The target is a phosphopantetheine-binding protein from Geobacteraceae, possibly one domain of a longer chain: MNTMEKLQQLVVKVSKGRLSEAVLTPEARLNEDLGLDSLAQSELIVLVEDTFAITVGLEEAAKVTTIGGILAFIEGTVVS

We start from this 93-residue minibinder: QRRRAGRRLSREERRALFEMFQREFDDFVRRNREELDALDDEDELFDVFRDFFRRLLEGLGLEDGDPNRAFFFALIKWMRRAIREFLRRRQQQ

Backbone model:
Amino acid sequence: MNTMEKLQQLVVKVSKGRLSEAVLTPEARLNEDLGLDSLAQSELIVLVEDTFAITVGLEEAAKVTTIGGILAFIEGTVVS
Amino acid sequence: QRRRAGRRLSREERRALFEMFQREFDDFVRRNREELDALDDEDELFDVFRDFFRRLLEGLGLEDGDPNRAFFFALIKWMRRAIREFLRRRQQQ
Repeated sequence: MNTMEKLQQLVVKVSKGRLSEAVLTPEARLNEDLGLDSLAQSELIVLVEDTFAITVGLEEAAKVTTIGGILAFIEGTVVS
Repeated sequence: QRRRAGRRLSREERRALFEMFQREFDDFVRRNREELDALDDEDELFDVFRDFFRRLLEGLGLEDGDPNRAFFFALIKWMRRAIREFLRRRQQQ
């Protein structure tokens, strides 16, 4: 299962099944398009950290707005 | 949503809130121990604590504030770690 597919599963989990994978594109905005509030976005990033064994800085986490932004955290740290 | 974004909390305010959050978490665990022990899954436990956490923040007027998002992230990270420790200790018995 690739990185995007894993990330999509985490988003579905955080939304408690409200969202389907079909709407989870890199351009999707976490709040405006997916309806995730600040708490849900924070939970998502923590789940991403755990799932992909990475650490996201607090200020970077506070600035992310899209699925693609979260994907960039994963891909930017995997190379190391 | 046009709810007032909270002002940026001071370092002292964040420390005090974090300490209070830890106490409220411990109190919640103690009051609800039997119900929590019936949950075997970290995700189920997190869902219970997420609702608790959300209500606590709403009561403090900290529902959503872009200036404080990094602080909320730190609280969530702590809470997830605390839940894992709760499960780990239970499994040692």

The site is mostly helical. The target's Leu39, Ile45, Val46, Leu58, Ala61 and Ala62 offer nonpolar surface, with acidic Asp37, Glu43, Glu49 and Asp50 and basic Lys13 and Lys16 nearby. The binder faces it with its second and third helices and the loop between them. Every structure and binding effect here, however believable, is computed rather than measured.

Each variant changes the binder and is compared with the working design, the best so far.

We begin with F46L+R54Y, which is predicted to be damaging. In helix 2, Phe46 rests against the target's Glu43, while Arg54 pairs with its Asp37 and leans on its Leu39. Tyrosine cannot supply that charge, but the variant has no reliable modelled placement, and neither change can be singled out.

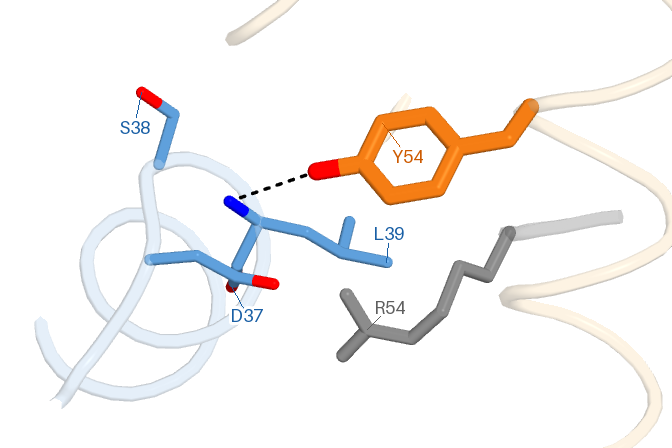
R54Y near the target's Asp37, Ser38 and Leu39, with the old side chain gray, the new one orange and target residues blue. These views use one predicted model apiece and draw its polar contacts as dashes; only those that persist from model to model count as bonds in the text.

D66M is predicted to be advantageous. The loop's Asp66 has no lasting contact with the target, and methionine only grazes the target's Ala62. Shedding a negative charge near an acidic target may help, though so small a contact explains little. Met66 enters the working design.

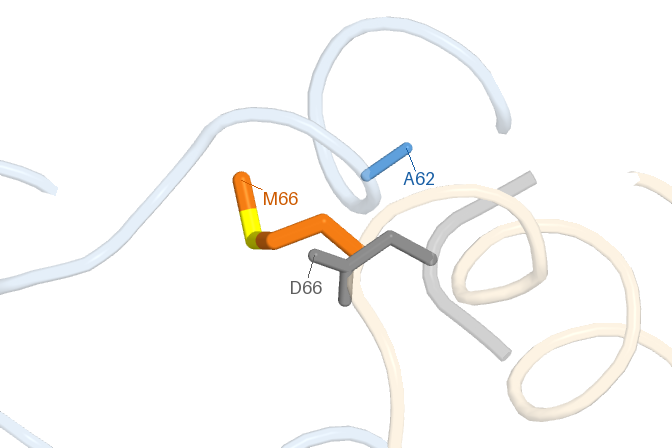
D66M beside the target's Ala62.

R84K, in helix 3, is predicted to be tolerated. Lysine forms the same salt bridge to the target's Asp50 as arginine, so either positive side chain seems to serve. The working design keeps arginine.

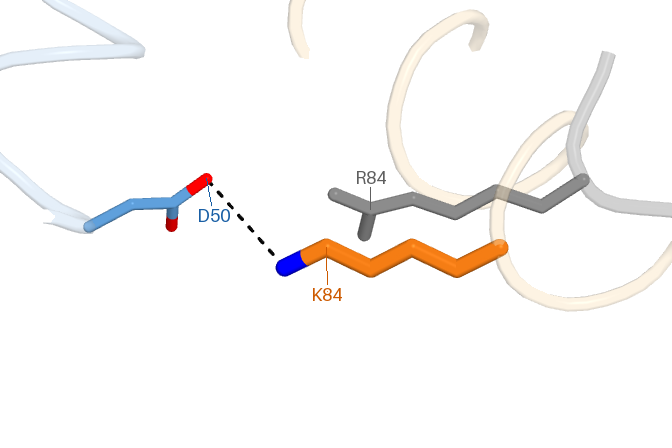
R84K with the target's Asp50.

For F73L+R80N, the prediction is severely damaging. In helix 3, Phe73 nestles among the target's Ser42, Ile45, Val46, Leu58 and Ala61, and Arg80 crosses its Val46 to reach its Asp50. The model cannot place this variant with confidence. Lost bulk, lost charge or both could be responsible.

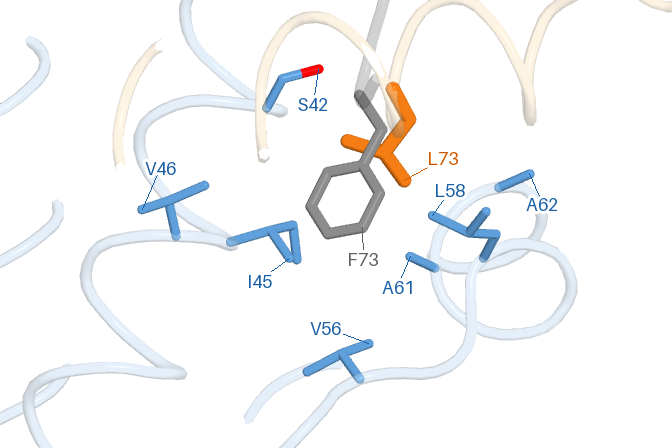
F73L among the target's Ser42, Ile45, Val46, Val56, Leu58, Ala61 and Ala62.

R69A+A74R is predicted to be tolerated. In helix 3, Arg69 hydrogen-bonds to the target's Gln41 and the backbone of its Ala62 and Val64; alanine keeps only a contact with Ala62. Ala74 brushes the target's Leu58, while Arg74 finds no steady partner. Those hydrogen bonds look dispensable, at least in this pairing, but we adopt neither change.

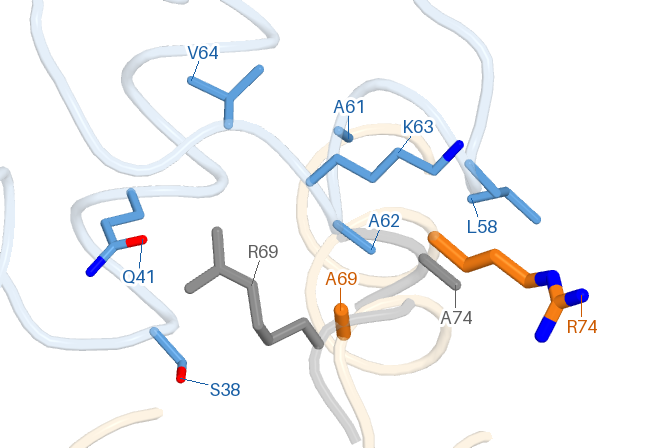
R69A+A74R near the target's Gln41, Leu58, Ala62 and Val64.

F46W is predicted to be tolerated. Tryptophan lies against the target's Glu43 as phenylalanine does, suggesting room for a larger ring but no reward for it. Phe46 stays.

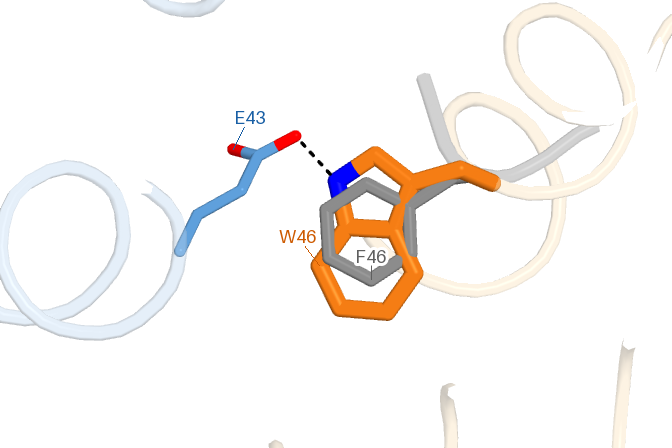
F46W against the target's Glu43.

The prediction for F46K+R69T is severely damaging. It removes the ring beside the target's Glu43 and the arginine that reaches its Gln41, and no dependable complex emerges. The earlier tolerance of Ala69 casts suspicion on Lys46, although a β-branched threonine could also unsettle helix 3.

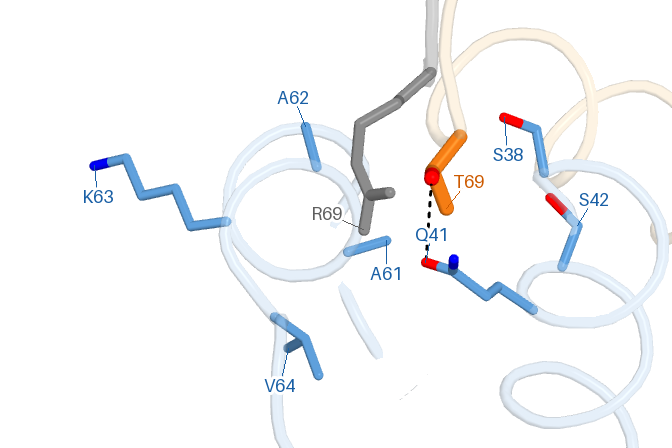
R69T near the target's Gln41, Ala62 and Val64.

D43N+F72A is predicted to be damaging. In helix 2, Asn43 still touches the target's Lys13 but loses aspartate's salt bridge to it. In helix 3, Phe72 covers the target's Ser38 and Leu39, whereas alanine reaches only Ser38. The binder's Arg69 also lets go of the target's Gln41. Any of these losses might contribute.

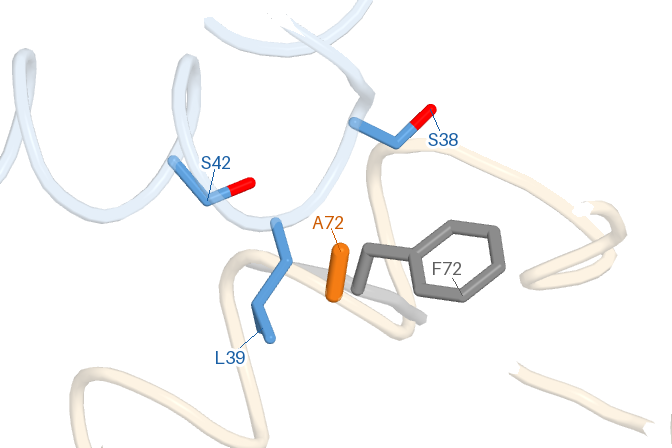
F72A beside the target's Ser38, Leu39 and Ser42.

Next is R54M+K77H, predicted to be severely damaging. Arg54 pairs with the target's Asp37, and Lys77, in helix 3, with its Glu49. Methionine is neutral and histidine largely so, and the binder's position becomes uncertain. Those charges probably matter, though we cannot separate their roles.

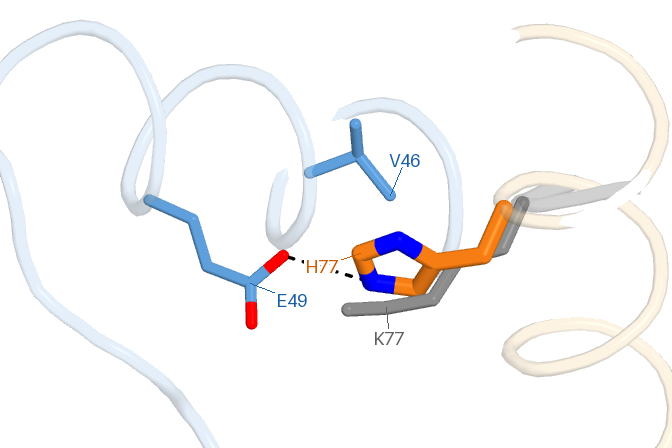
K77H near the target's Val46 and Glu49.

D47N is predicted to be tolerated. Asp47, in helix 2, sits near the like charge of the target's Glu43, which asparagine merely skims. Removing that apparent repulsion brings no clear gain, so aspartate remains.

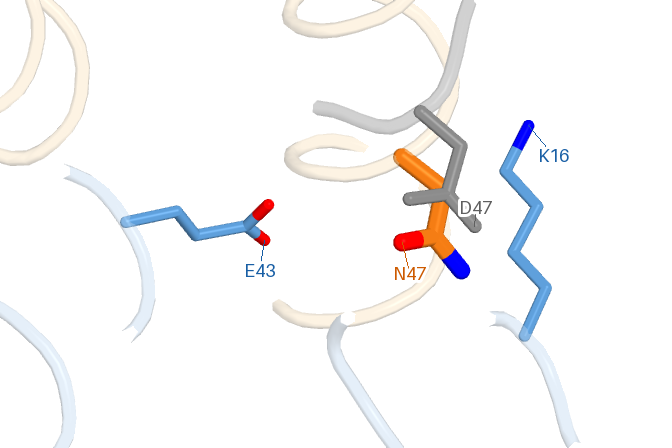
D47N with the target's Lys16 and Glu43.

R80Q is predicted to be damaging. Glutamine preserves the contact with the target's Val46 but gives up the salt bridge to its Asp50, and the binder's Asp51 loses its pairing with the target's Lys16. This lone change suggests that position 80 needs charge as well as packing.

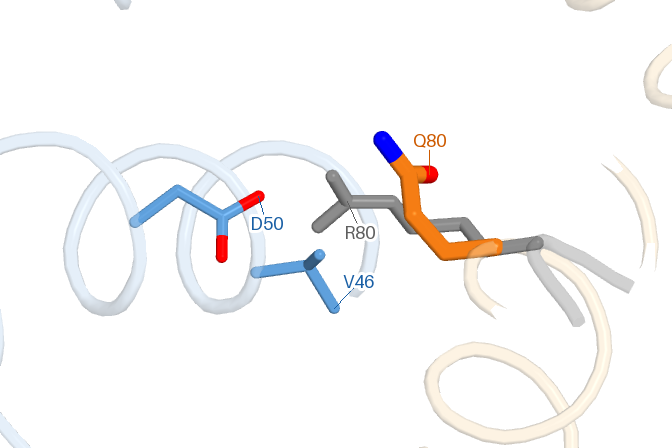
R80Q beside the target's Val46 and Asp50.

With L57D, the predicted effect is damaging. Leu57, in helix 2, lightly touches the target's Leu39, and aspartate holds no contact. The binder's Asp43 also parts from the target's Lys13. A charge in this greasy spot may disturb the binder's own packing and shift the helix.

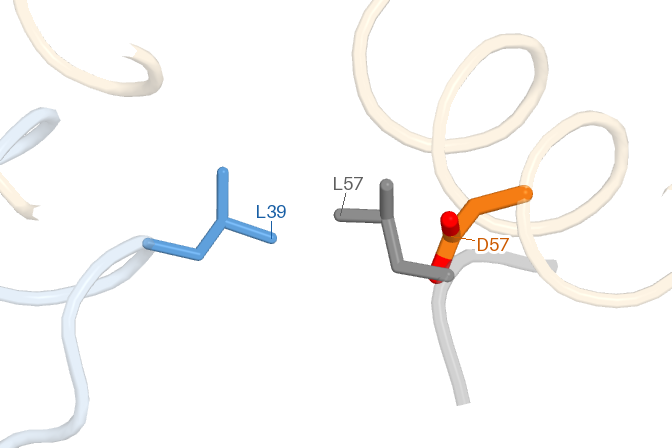
L57D near the target's Leu39.

Back in the loop, D64N+G65S is predicted to be advantageous. Like aspartate, Asn64 lies against the target's Asp37 and hydrogen-bonds to the backbone of its Ser38, but it brings no negative charge. Where Gly65 only grazes Ser38, the backbone of Ser65 bonds to it, and the binder's Glu63 gains a backbone bond to the target's Leu39. The target's Lys13 switches partners from Asp43 to Asp47. A better-seated loop is a plausible reason, and both changes join the working design.

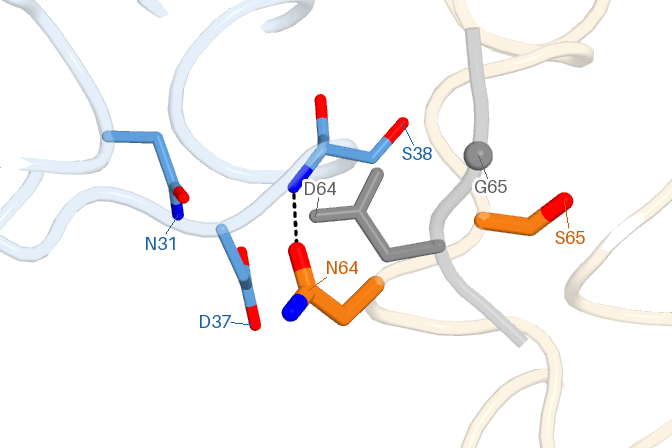
D64N+G65S with the target's Asn31, Asp37 and Ser38.

F72I is predicted to be advantageous. In the current working design, Phe72 reaches only the target's Ser38. Isoleucine meets its Leu39 as well, and the binder's Phe73 settles against the target's Ser42. The compact, branched side chain seems to fit better, and we carry it forward.

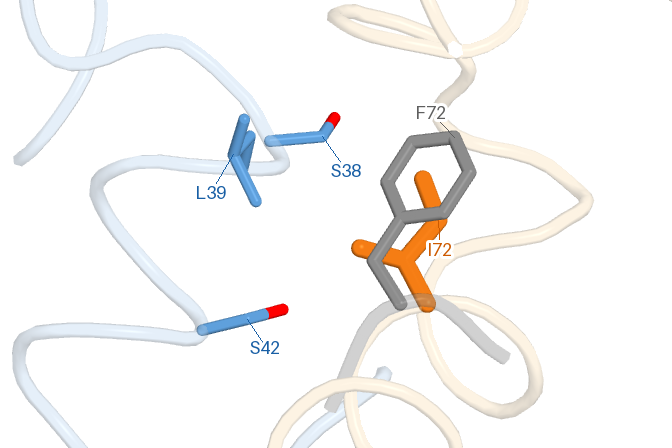
F72I beside the target's Ser38, Leu39 and Ser42.

The loop change E63S is predicted to be tolerated. Both residues bond backbone to backbone with the target's Ser38 and Leu39, which may be why the side chain matters little. We keep Glu63.

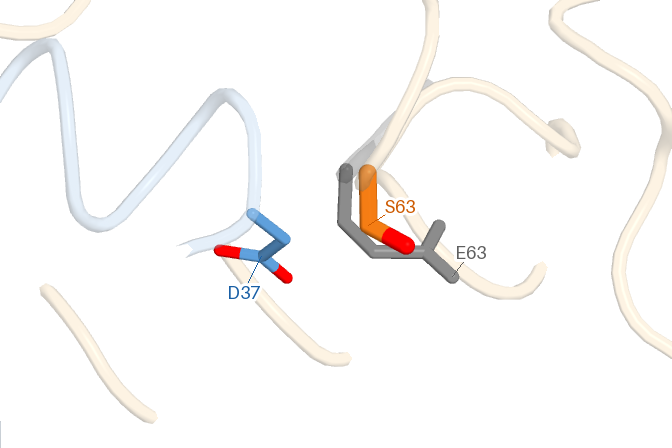
E63S near the target's Asp37.

R50I+R84K is predicted to be strongly advantageous. Arg50, in helix 2, forms a salt bridge with the target's Glu43 but also approaches its positive Lys16. Isoleucine still rests on Glu43 without that repulsion, and the binder's Phe46 gains contact with the target's Val46. Lys84 maintains the bridge to the target's Asp50. Since R84K alone made little difference earlier, Ile50 is the likelier cause. Both enter the working design.

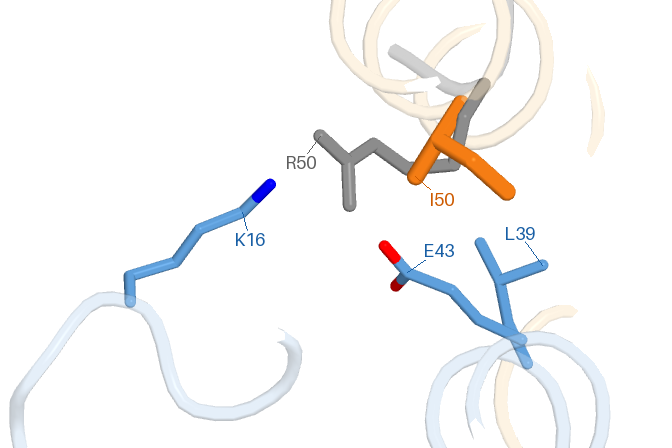
R50I among the target's Lys16, Leu39 and Glu43.

For R69L+I76A, the predicted effect is severely damaging. Leu69 touches the target's Ser38, Gln41 and Ala62 but loses arginine's hydrogen bonds. Ile76, in helix 3, spans the target's Leu39, Ser42 and Val46, while alanine retains only Ser42. A gap over that nonpolar surface is a reasonable suspect, though neither change is isolated.

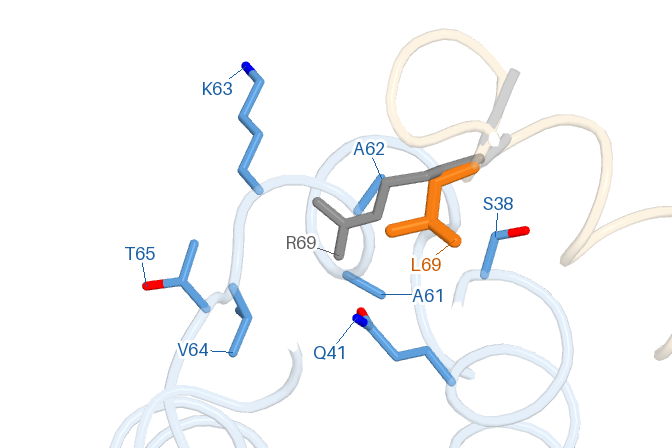
R69L near the target's Ser38, Gln41, Ala62 and Val64.

I76F is predicted to be severely damaging. Phenylalanine keeps isoleucine's partners and adds the target's Glu43, but the binder's Phe46 loses the target's Val46 and Leu47. The ring probably crowds the interface, so touching more residues need not mean fitting better.

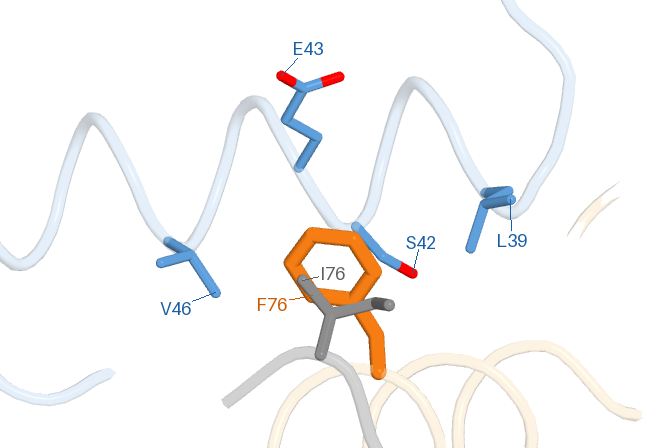
I76F among the target's Leu39, Ser42, Glu43 and Val46.

The best design overall carries R50I+D64N+G65S+D66M+F72I+R84K, and is predicted to be strongly advantageous over the start, with a confidently modelled interface: QRRRAGRRLSREERRALFEMFQREFDDFVRRNREELDALDDEDELFDVFIDFFRRLLEGLGLENSMPNRAFIFALIKWMRRAIKEFLRRRQQQ

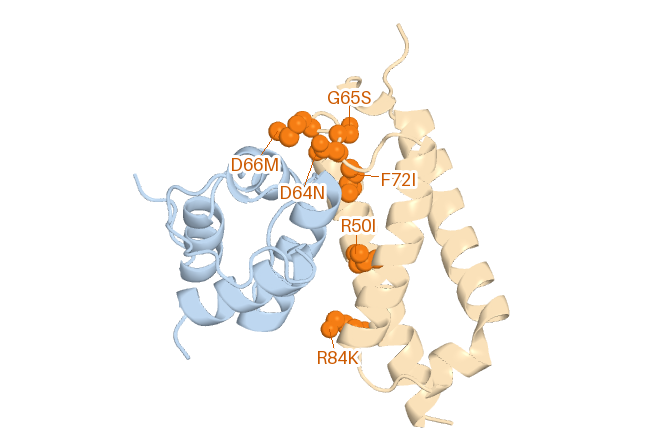
The whole final complex, with the target pale blue, the binder pale orange and side chains that differ from the start as orange spheres.

So what does this target want? The predictions favor a closely fitted nonpolar center, with the binder's Ile72 and Ile76 over the target's Leu39, and Phe73 between its Ile45, Val46 and Leu58. They favor an aromatic ring at binder position 46, isoleucine at 50 and leucine at 57.

Around that center, they favor positive side chains facing the target's acids: Arg54 at Asp37, Lys77 at Glu49, and Arg80 with either lysine or arginine at 84 at Asp50. The evidence for positions 54, 73 and 77 comes from paired changes, so it is less direct. The preferred loop has neutral residues at 64 to 66 and uses its backbone to hold the target's Ser38 and Leu39.

The predictions argue against a bulky ring at binder position 76, a negative charge at 57 and a neutral replacement at 80. Shrinking 72 or 76 to alanine is also suspect, as is arginine at 50, where a salt bridge comes with a like charge close by.